User: What is the target?

Reply: It is a STAS domain-containing protein from Cytophagales.

User: Here is its sequence: MYEIAADVDRNILLLRLEGFLTDDEIAAGVTLVMSEVKKLKSGFVVINDISKLKPASPQGTEDIKKAQKYVIDLGASKIIRVTENPISKMQFNRTGVAAGYEAMEVETLEAAYALIG

And here is the starting design, a 92-residue minibinder: GLSLAELAAELIALIREIGAADTPEGREAIRRLRENPDDVESLFNALNLYTTYAERDDAAIRRLIAVLRRAEDPEFREAGRAVEEHLERRNQ

In silico complex, binder last:
């Protein structure tokens, strides 16, 4: 299950991923990310809620990484990840430092929205 | 302490012990560690996999913490501290 939605008024891309996603579901989600992000202006904030996401296959994981790079290249100014997993936080921070964007991690979706000002 | 390659071997053992080795993602994580035992990205991939499968399994998480504390590389010792702090918060 996934939800991918551009909020044009707030310039936010919301991603919510839950459960075990098949490779086909991930590929469809990536396509939707690419179409939704075009509705936004450079400097948009991404909220990536993976709090209920289970491990993907190797192919699915690679596709998710490519989608993240795509949105960063299109001008994401901040990526807020929603998860309680501390290893995920460290991996995300390693990727974020290398990519040159602001990376933040919170434990709830409510906290993610609270950070947007 | 454990070199990165020794850490890789310990993580493979943990992935097998928790029953994740026969999943597609578990086989791939093990393959990456076997082919590239010094690769930090592969080590973090294995850590992420293990912590996800060990969710709500305190004993499994404590086994990981014990391994990470022995790492020569300070980043993996920091990973161990982060996992331990998370476990402590959950149990409060």
């Amino acid at each position: 299950m996934y939800e991918i939605a551009a909020d044009v008024d707030r310039n936010i891309l919301l991603l919510r991923l839950e459960g075990f996603l098949t490779d086909d579901e991930i590929a469809a989600g990536v396509t939707l990310v690419m179409s939704e992000v075009k509705k936004l202006k450079s400097g948009f904030v991404v909220i990536n809620d993976i709090s209920k996401l289970k491990p993907a296959s190797p192919q699915g994981t690679e596709d998710i990484k490519k989608a993240q790079k795509y949105v960063i290249d299109l001008g994401a100014s901040k990526i807020i990840r929603v998860t309680e997993n501390p290893i995920s936080k460290m991996q995300f921070n390693r990727t974020g430092v290398a990519a040159g964007y602001e990376a933040m991690e919170v434990e709830t979706l409510e906290a993610a929205y609270a950070l947007i000002g | 302490g454990l070199s990165l390659a020794e850490l890789a071997a310990e993580l493979i053992a943990l992935i097998r012990e928790i029953g994740a080795a026969d999943t597609p993602e578990g086989r791939e994580a093990i393959r990456r560690l076997r082919e590239n035992p010094d690769d930090v990205e592969s080590l973090f991939n294995a850590l992420n996999l293990y912590t996800t499968y060990a969710e709500r399994d305190d004993a499994a998480i404590r086994r990981l913490i014990a391994v990470l504390r022995r790492a020569e590389d300070p980043e993996f010792r920091e990973a161990g501290r982060a996992v331990e702090e998370h476990l402590e918060r959950r149990n409060q």

Where does it sit on the target?

Reply: Binder helices 2, 3 and 5 cover a target loop around K54 and P55, along with a helical surface bearing I87, M90, Q91 and R94. All structures and binding outcomes here are computer predictions, not measurements. Each trial is compared with the parent, the best design so far, and mutations are always in the binder.

User: The first trial is L47M with N48D, written L47->M and N48->D. Binder L47 rests against target I87, and N48 hydrogen-bonds to target Q91. What is your best estimate: does the pair strengthen, weaken or preserve binding?

Reply: Preserves it, by this estimate, so the parent stays. M47 still meets target I87, while D48 bonds to target N85 instead. Methionine probably stands in for the similarly sized leucine, as one polar contact replaces another.

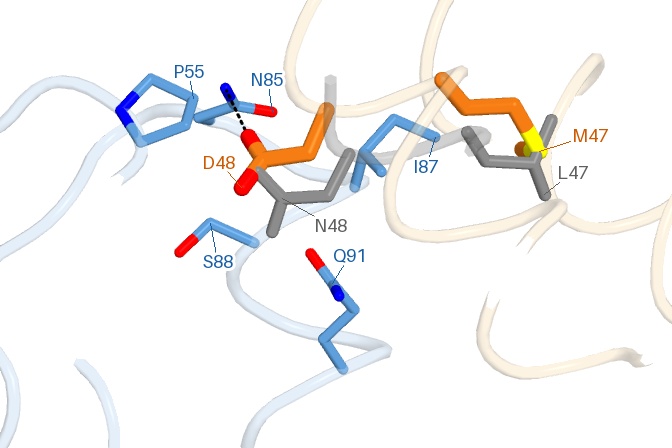
L47->M and N48->D near target N85, I87 and Q91, with old side chains gray, new ones orange and target residues blue. Here and below, any dashes link polar atoms that lie close in one sampled model; the text counts only contacts that most of the models share.

User: Binder E41 and E75 both form salt bridges with target R94. Do E41->V and E75->D cost us anything?

Reply: Yes, some predicted binding is lost. The variant has no reliable pose, but valine removes a charge and aspartate has less reach, which may loosen the pairing with that arginine.

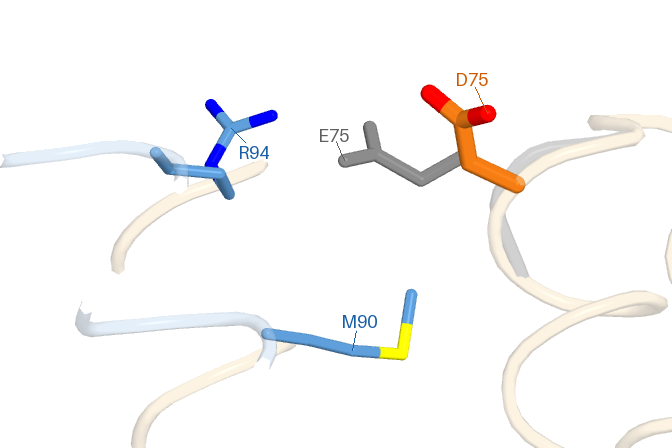
E75->D near target M90 and R94, with the variant overlaid on the parent's pose.

User: Binder E25 lies against target P55, while Y53 has no steady partner. True or false: E25->H with Y53->R would cost some binding.

Reply: True, the prediction is a loss. The binder's placement is uncertain, so contacts cannot say why.

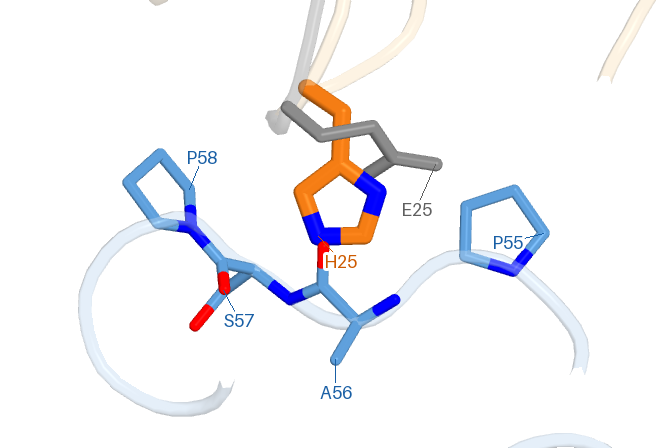
E25->H beside target P55, A56, S57 and P58.

User: Binder A79 touches target M90, and R89 pairs with target E107. Would swapping the parent for the A79->F, R89->V variant improve our hit?

Reply: No, a predicted setback. With no dependable structure, crowding by phenylalanine and loss of the salt bridge are only possible explanations.

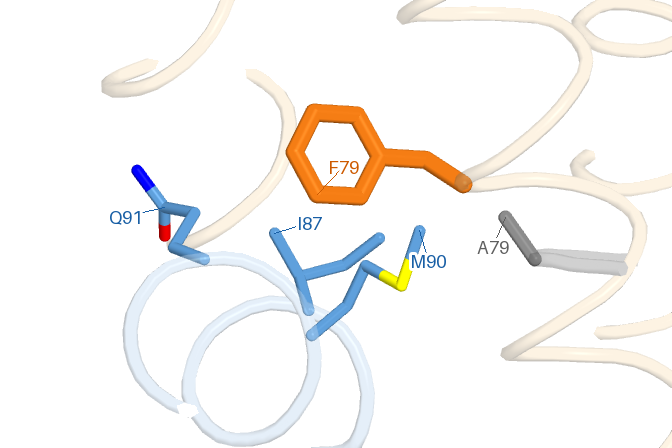
A79->F beside target I87, M90 and Q91.

User: Binder L47 meets target I87, and E55 forms a salt bridge with target K54. Is binding impaired by L47->W with E55->Q?

Reply: Yes, modelled binding is impaired, and the pose is unresolved. Tryptophan may be too bulky, or the missing charge may matter.

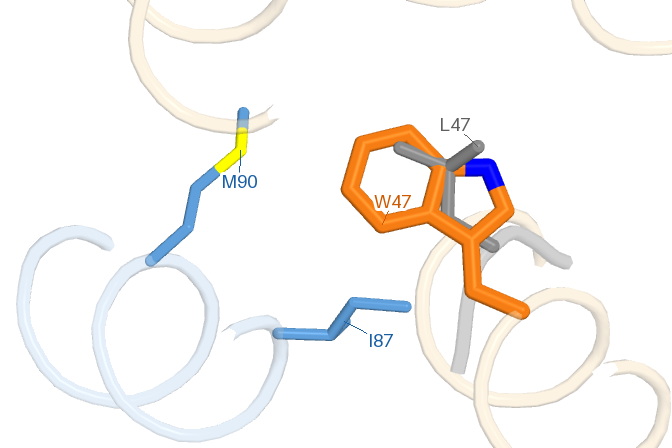
L47->W beside target I87 and M90.

User: E25->L and E41->K replace glutamates that contact target P55 and R94, respectively. Is this a stronger or a weaker candidate?

Reply: Weaker, it seems from the prediction. No clear pose emerges, though lysine could plausibly be repelled by target R94.

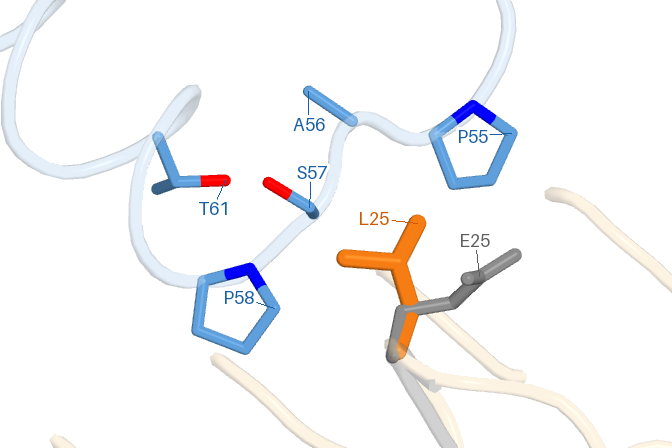
E25->L near target P55, P58 and T61, with the variant overlaid on the parent's pose.

User: Binder N48 hydrogen-bonds to target Q91, and Y53 lacks a stable contact. Do you estimate that N48->I with Y53->E strengthens, weakens or preserves binding?

Reply: Strengthens, by this estimate, and this becomes the parent. I48 nestles among target P55, I87 and Q91, E53 forms a salt bridge with target K54, and binder F44 now reaches target I87. A nonpolar link between the target's loop and helix may be worth more than the old hydrogen bond, though the new charge pair could also account for the gain.

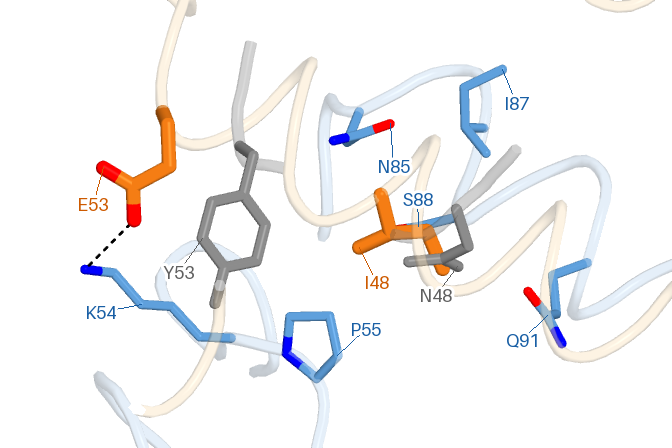
N48->I and Y53->E among target K54, P55, I87 and Q91.

User: Binder E28 grazes target P58, and A79 sits against target M90. Is there a cost to E28->N with A79->W?

Reply: Yes, a large loss of predicted binding, with no trustworthy pose. As with phenylalanine earlier, a big ring may not fit where alanine sits.

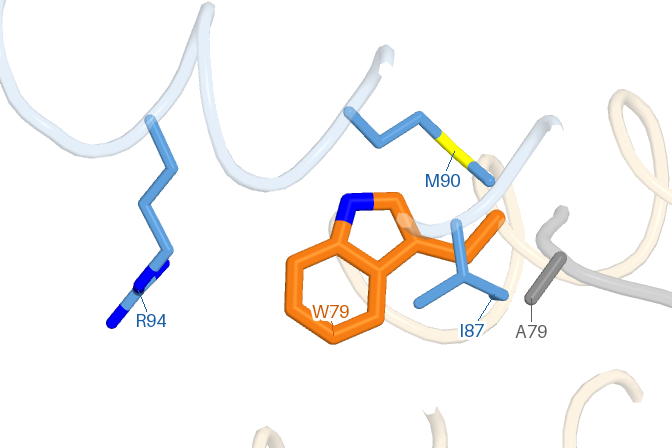
A79->W beside target I87, M90 and R94.

User: Binder E28 and R32 both skim target P58, and R32 also brushes target A56. True or false: E28->I with R32->W would cost some binding.

Reply: False; predicted binding rises greatly, and both mutations carry forward. I28 contacts target F20 and S57, W32 covers target S57, P58 and T61, and binder P24 also settles against target F20. Replacing flexible, charged side chains with hydrophobic ones probably turns a loose edge into buried surface, though their separate contributions are unknown.

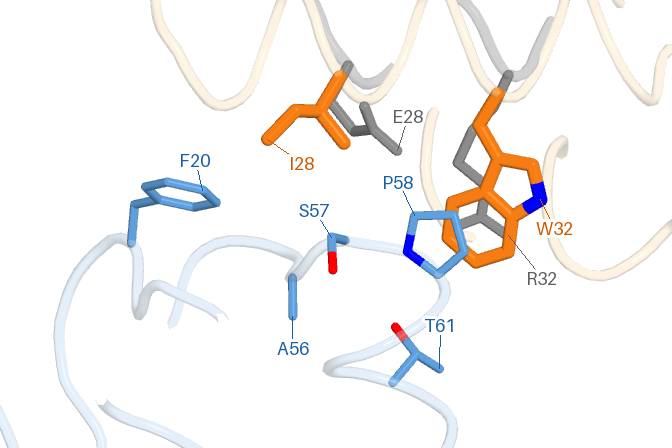
E28->I and R32->W with target F20, S57, P58 and T61.

User: Binder P24 now leans on target F20, and H86 on target E84 and P86. Would adopting P24->E with H86->D improve our hit?

Reply: No, it is computed as a setback. E24 hardly reaches target F20, D86 retains only target P86, and binder V40 leaves target R94. Carboxylates likely make poor neighbours for an aromatic ring and a glutamate.

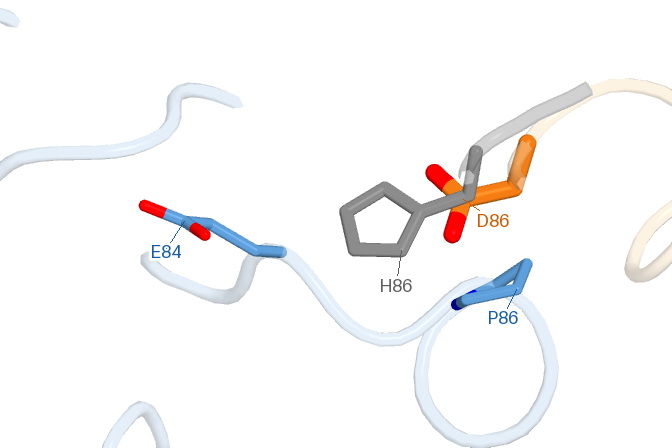
H86->D beside target E84 and P86.

User: Binder I28 contacts target F20 and S57, and A79 contacts target M90. Do I28->R and A79->S impair binding?

Reply: Yes, severely, in the prediction. S79 keeps its contact, but R28 only brushes target F20 and P55. Binder P24 loses target F20 and binder E25 loses target K54, while polar links appear to target Q91 and R94. Disrupted packing along helix 2 is the likely cause.

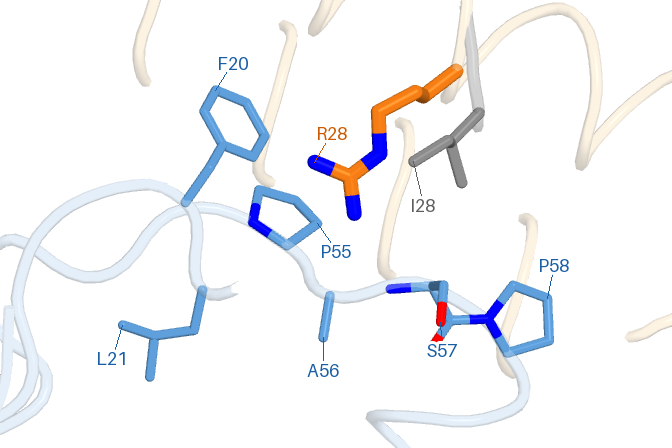
I28->R near target F20, P55 and S57.

User: Binder F44 spans target I87, M90, Q91 and R94, and L47 also meets that isoleucine. Would F44->L with L47->F be stronger or weaker?

Reply: Weaker, as modelled. L44 keeps only target M90 and Q91, while F47 stays on target I87. Binder E78 and A79 lose target M90, although binder E75 gains it. Leucine may be too small to replace the broad ring.

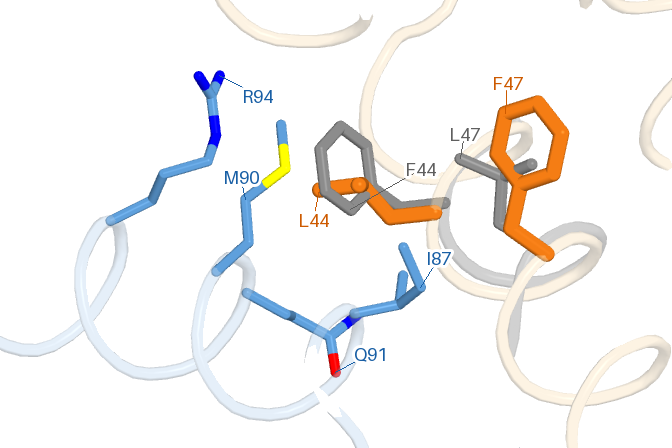
F44->L and L47->F with target I87, M90, Q91 and R94.

User: In this parent, E41 pairs with target K65, and V83 touches target I87. What is your estimate for binding with E41->S and V83->W?

Reply: It weakens, by this estimate. S41 just grazes target Q91, while W83 hydrogen-bonds to target N85 and contacts target P86 and I87. The lost salt bridge or the added bulk may outweigh those new contacts.

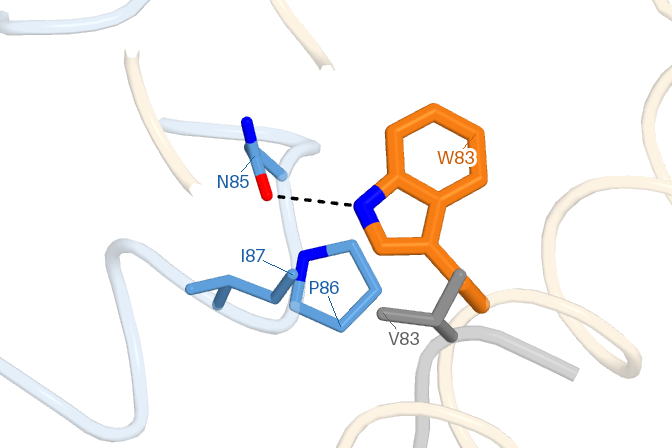
V83->W beside target N85, P86 and I87.

User: Binder W32 covers target S57, P58 and T61, and L47 meets target I87. Do W32->F and L47->W cost us anything?

Reply: Yes, a great deal of predicted binding. The pose is too uncertain to read, but a smaller ring at 32 may cover less surface, and tryptophan at 47 again accompanies a loss.

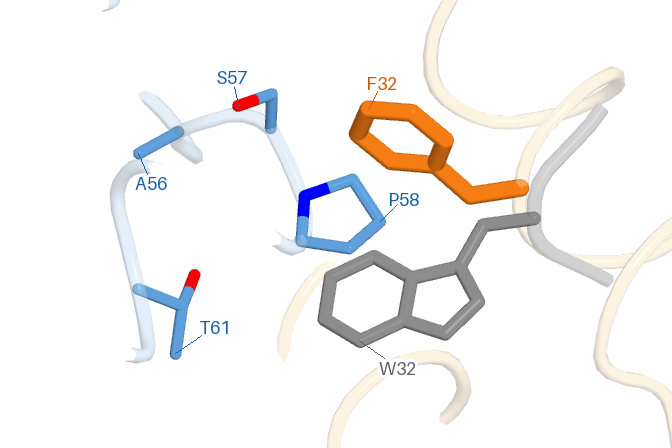
W32->F near target S57, P58 and T61.

User: Binder F44 lies across the target helix from I87 to R94. Binder N45 touches target P55 and bonds to the backbone of target A56. True or false: F44->M with N45->L would cost binding.

Reply: True, and the computed loss is large. M44 retains only target Q91, and L45 only target P55. Binder V40 loses target R94, though binder W32 gains target A56. Giving up both aromatic coverage and a hydrogen bond probably undermines the centre of the interface.

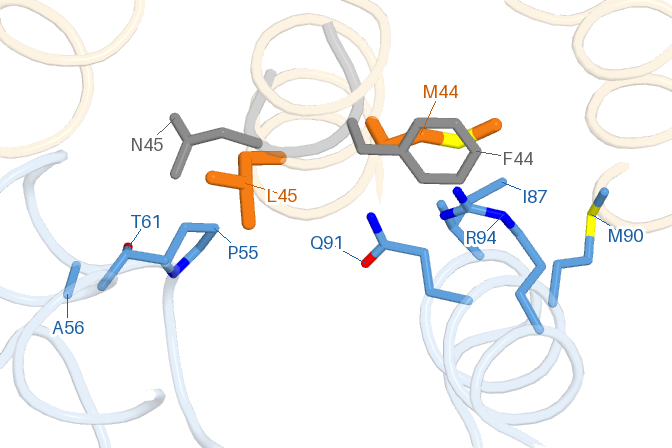
F44->M and N45->L among target P55, A56, I87, M90, Q91 and R94.

User: Binder E25 now touches target F20 and pairs with target K54, while A29 has no regular contact. Would swapping in E25->S and A29->Q improve our hit?

Reply: Yes, a predicted improvement, and the new parent. S25 stays against target F20 and hydrogen-bonds to the backbone of target P55. Q29 bonds to the backbones of target P55 and A56, and binder N45 gains bonds to target T61 and Q91. These neutral polar groups seem well placed to satisfy the loop's exposed backbone.

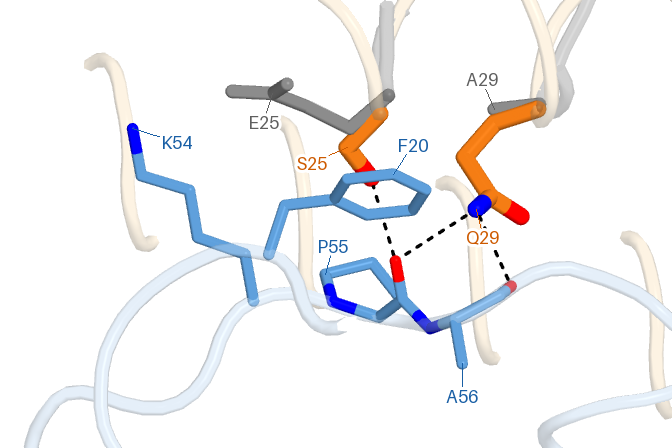
E25->S and A29->Q with target F20, K54, P55 and A56.

User: S25->D and L47->F change that serine, on target F20 and P55, and the leucine on target I87. Is binding impaired?

Reply: Yes, predicted binding is heavily impaired. F47 keeps its contact, and D25 keeps target F20 but trades the backbone bond for a salt bridge with target K54. Binder Q29 also loses its bond to target P55, and binder P24 leaves target F20. The charge pair seems a poor substitute for that network, though F47 may share the blame.

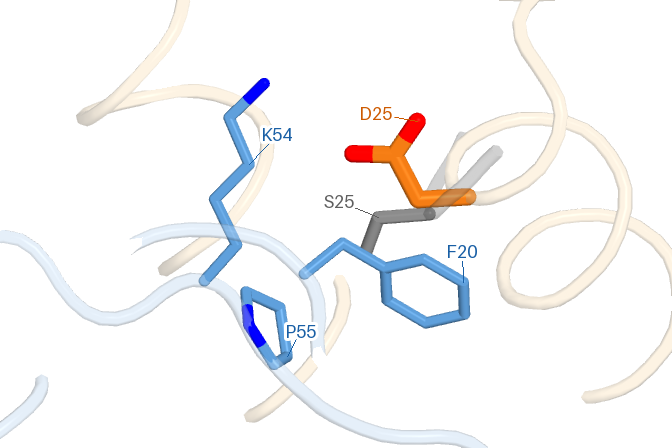
S25->D beside target F20, K54 and P55.

User: Binder Q29 bonds to the target backbone at P55 and A56, and A82 skims target P86 and M90. Would Q29->M with A82->F make a stronger or a weaker candidate?

Reply: Weaker, the prediction suggests. M29 rests on target P55 and F82 on target M90, but the backbone bonds from binder positions 25 and 29 vanish. Binder F44 also loses target R94, and binder N45 loses target T61. Glutamine's amide probably supports more than its own contacts.

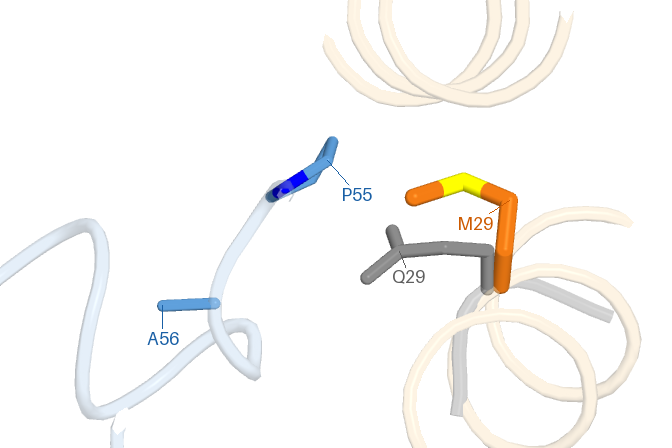
Q29->M beside target P55 and A56.

User: Binder S25 bonds to the backbone of target P55, and N45 to target T61 and Q91. By your estimate, do S25->Q and N45->P strengthen, weaken or preserve binding?

Reply: They weaken it, by this estimate. Q25 keeps only target F20, and P45 scarcely meets target P55 and Q91. Binder P24 and Q29 lose target F20 and P55, respectively. Glutamine may be too long here, while proline cannot donate hydrogen bonds and may distort helix 3.

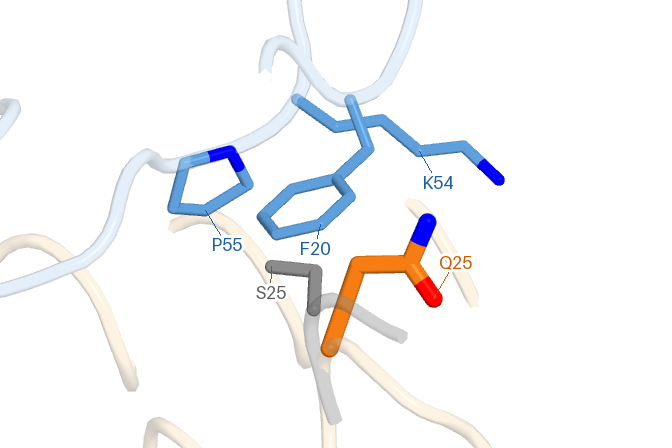
S25->Q beside target F20, K54 and P55.

User: Which design is best overall?

Reply: The one carrying E25->S, E28->I, A29->Q, R32->W, N48->I and Y53->E. It is predicted to bind far better than the start, with a confidently modelled interface.

Its sequence is: GLSLAELAAELIALIREIGAADTPSGRIQIRWLRENPDDVESLFNALILYTTEAERDDAAIRRLIAVLRRAEDPEFREAGRAVEEHLERRNQ

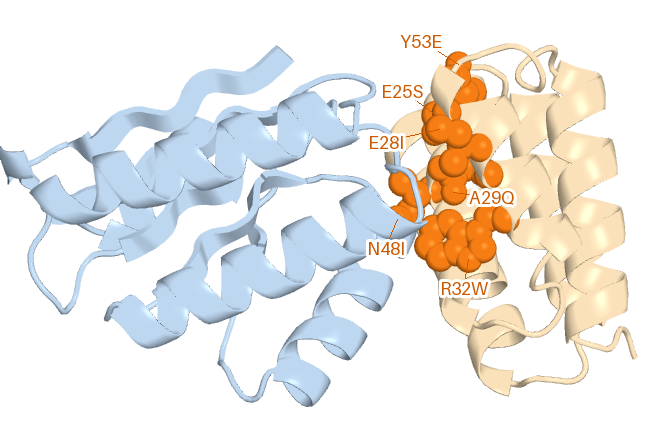
The final complex, with the target pale blue, the binder pale orange and side chains that differ from the start as orange spheres.

User: What does this target want from a binder?

Reply: Mutations come in pairs here, so preferences at single positions are inferences. On binder helix 2, the predictions favor hydrophobic P24 and I28 against target F20, and a broad W32 over target P58 and T61. Between them, small S25 and the amide of Q29 bond to the target loop's backbone.

On helix 3, they favor aromatic F44 across the target helix, polar N45 toward target T61 and Q91, a leucine-sized residue at 47, and nonpolar I48 between target P55 and I87. On helix 5, compact A79 and V83 suit target M90 and I87. Binder glutamates 41, 53 and 75 complement target K65, K54 and R94, respectively.

The predictions disfavor aromatic bulk at binder positions 47, 79 and 83, smaller replacements for F44 or W32, charge at 24 or 28, and side chains that give up the hydrogen bonds at 25, 29 and 45.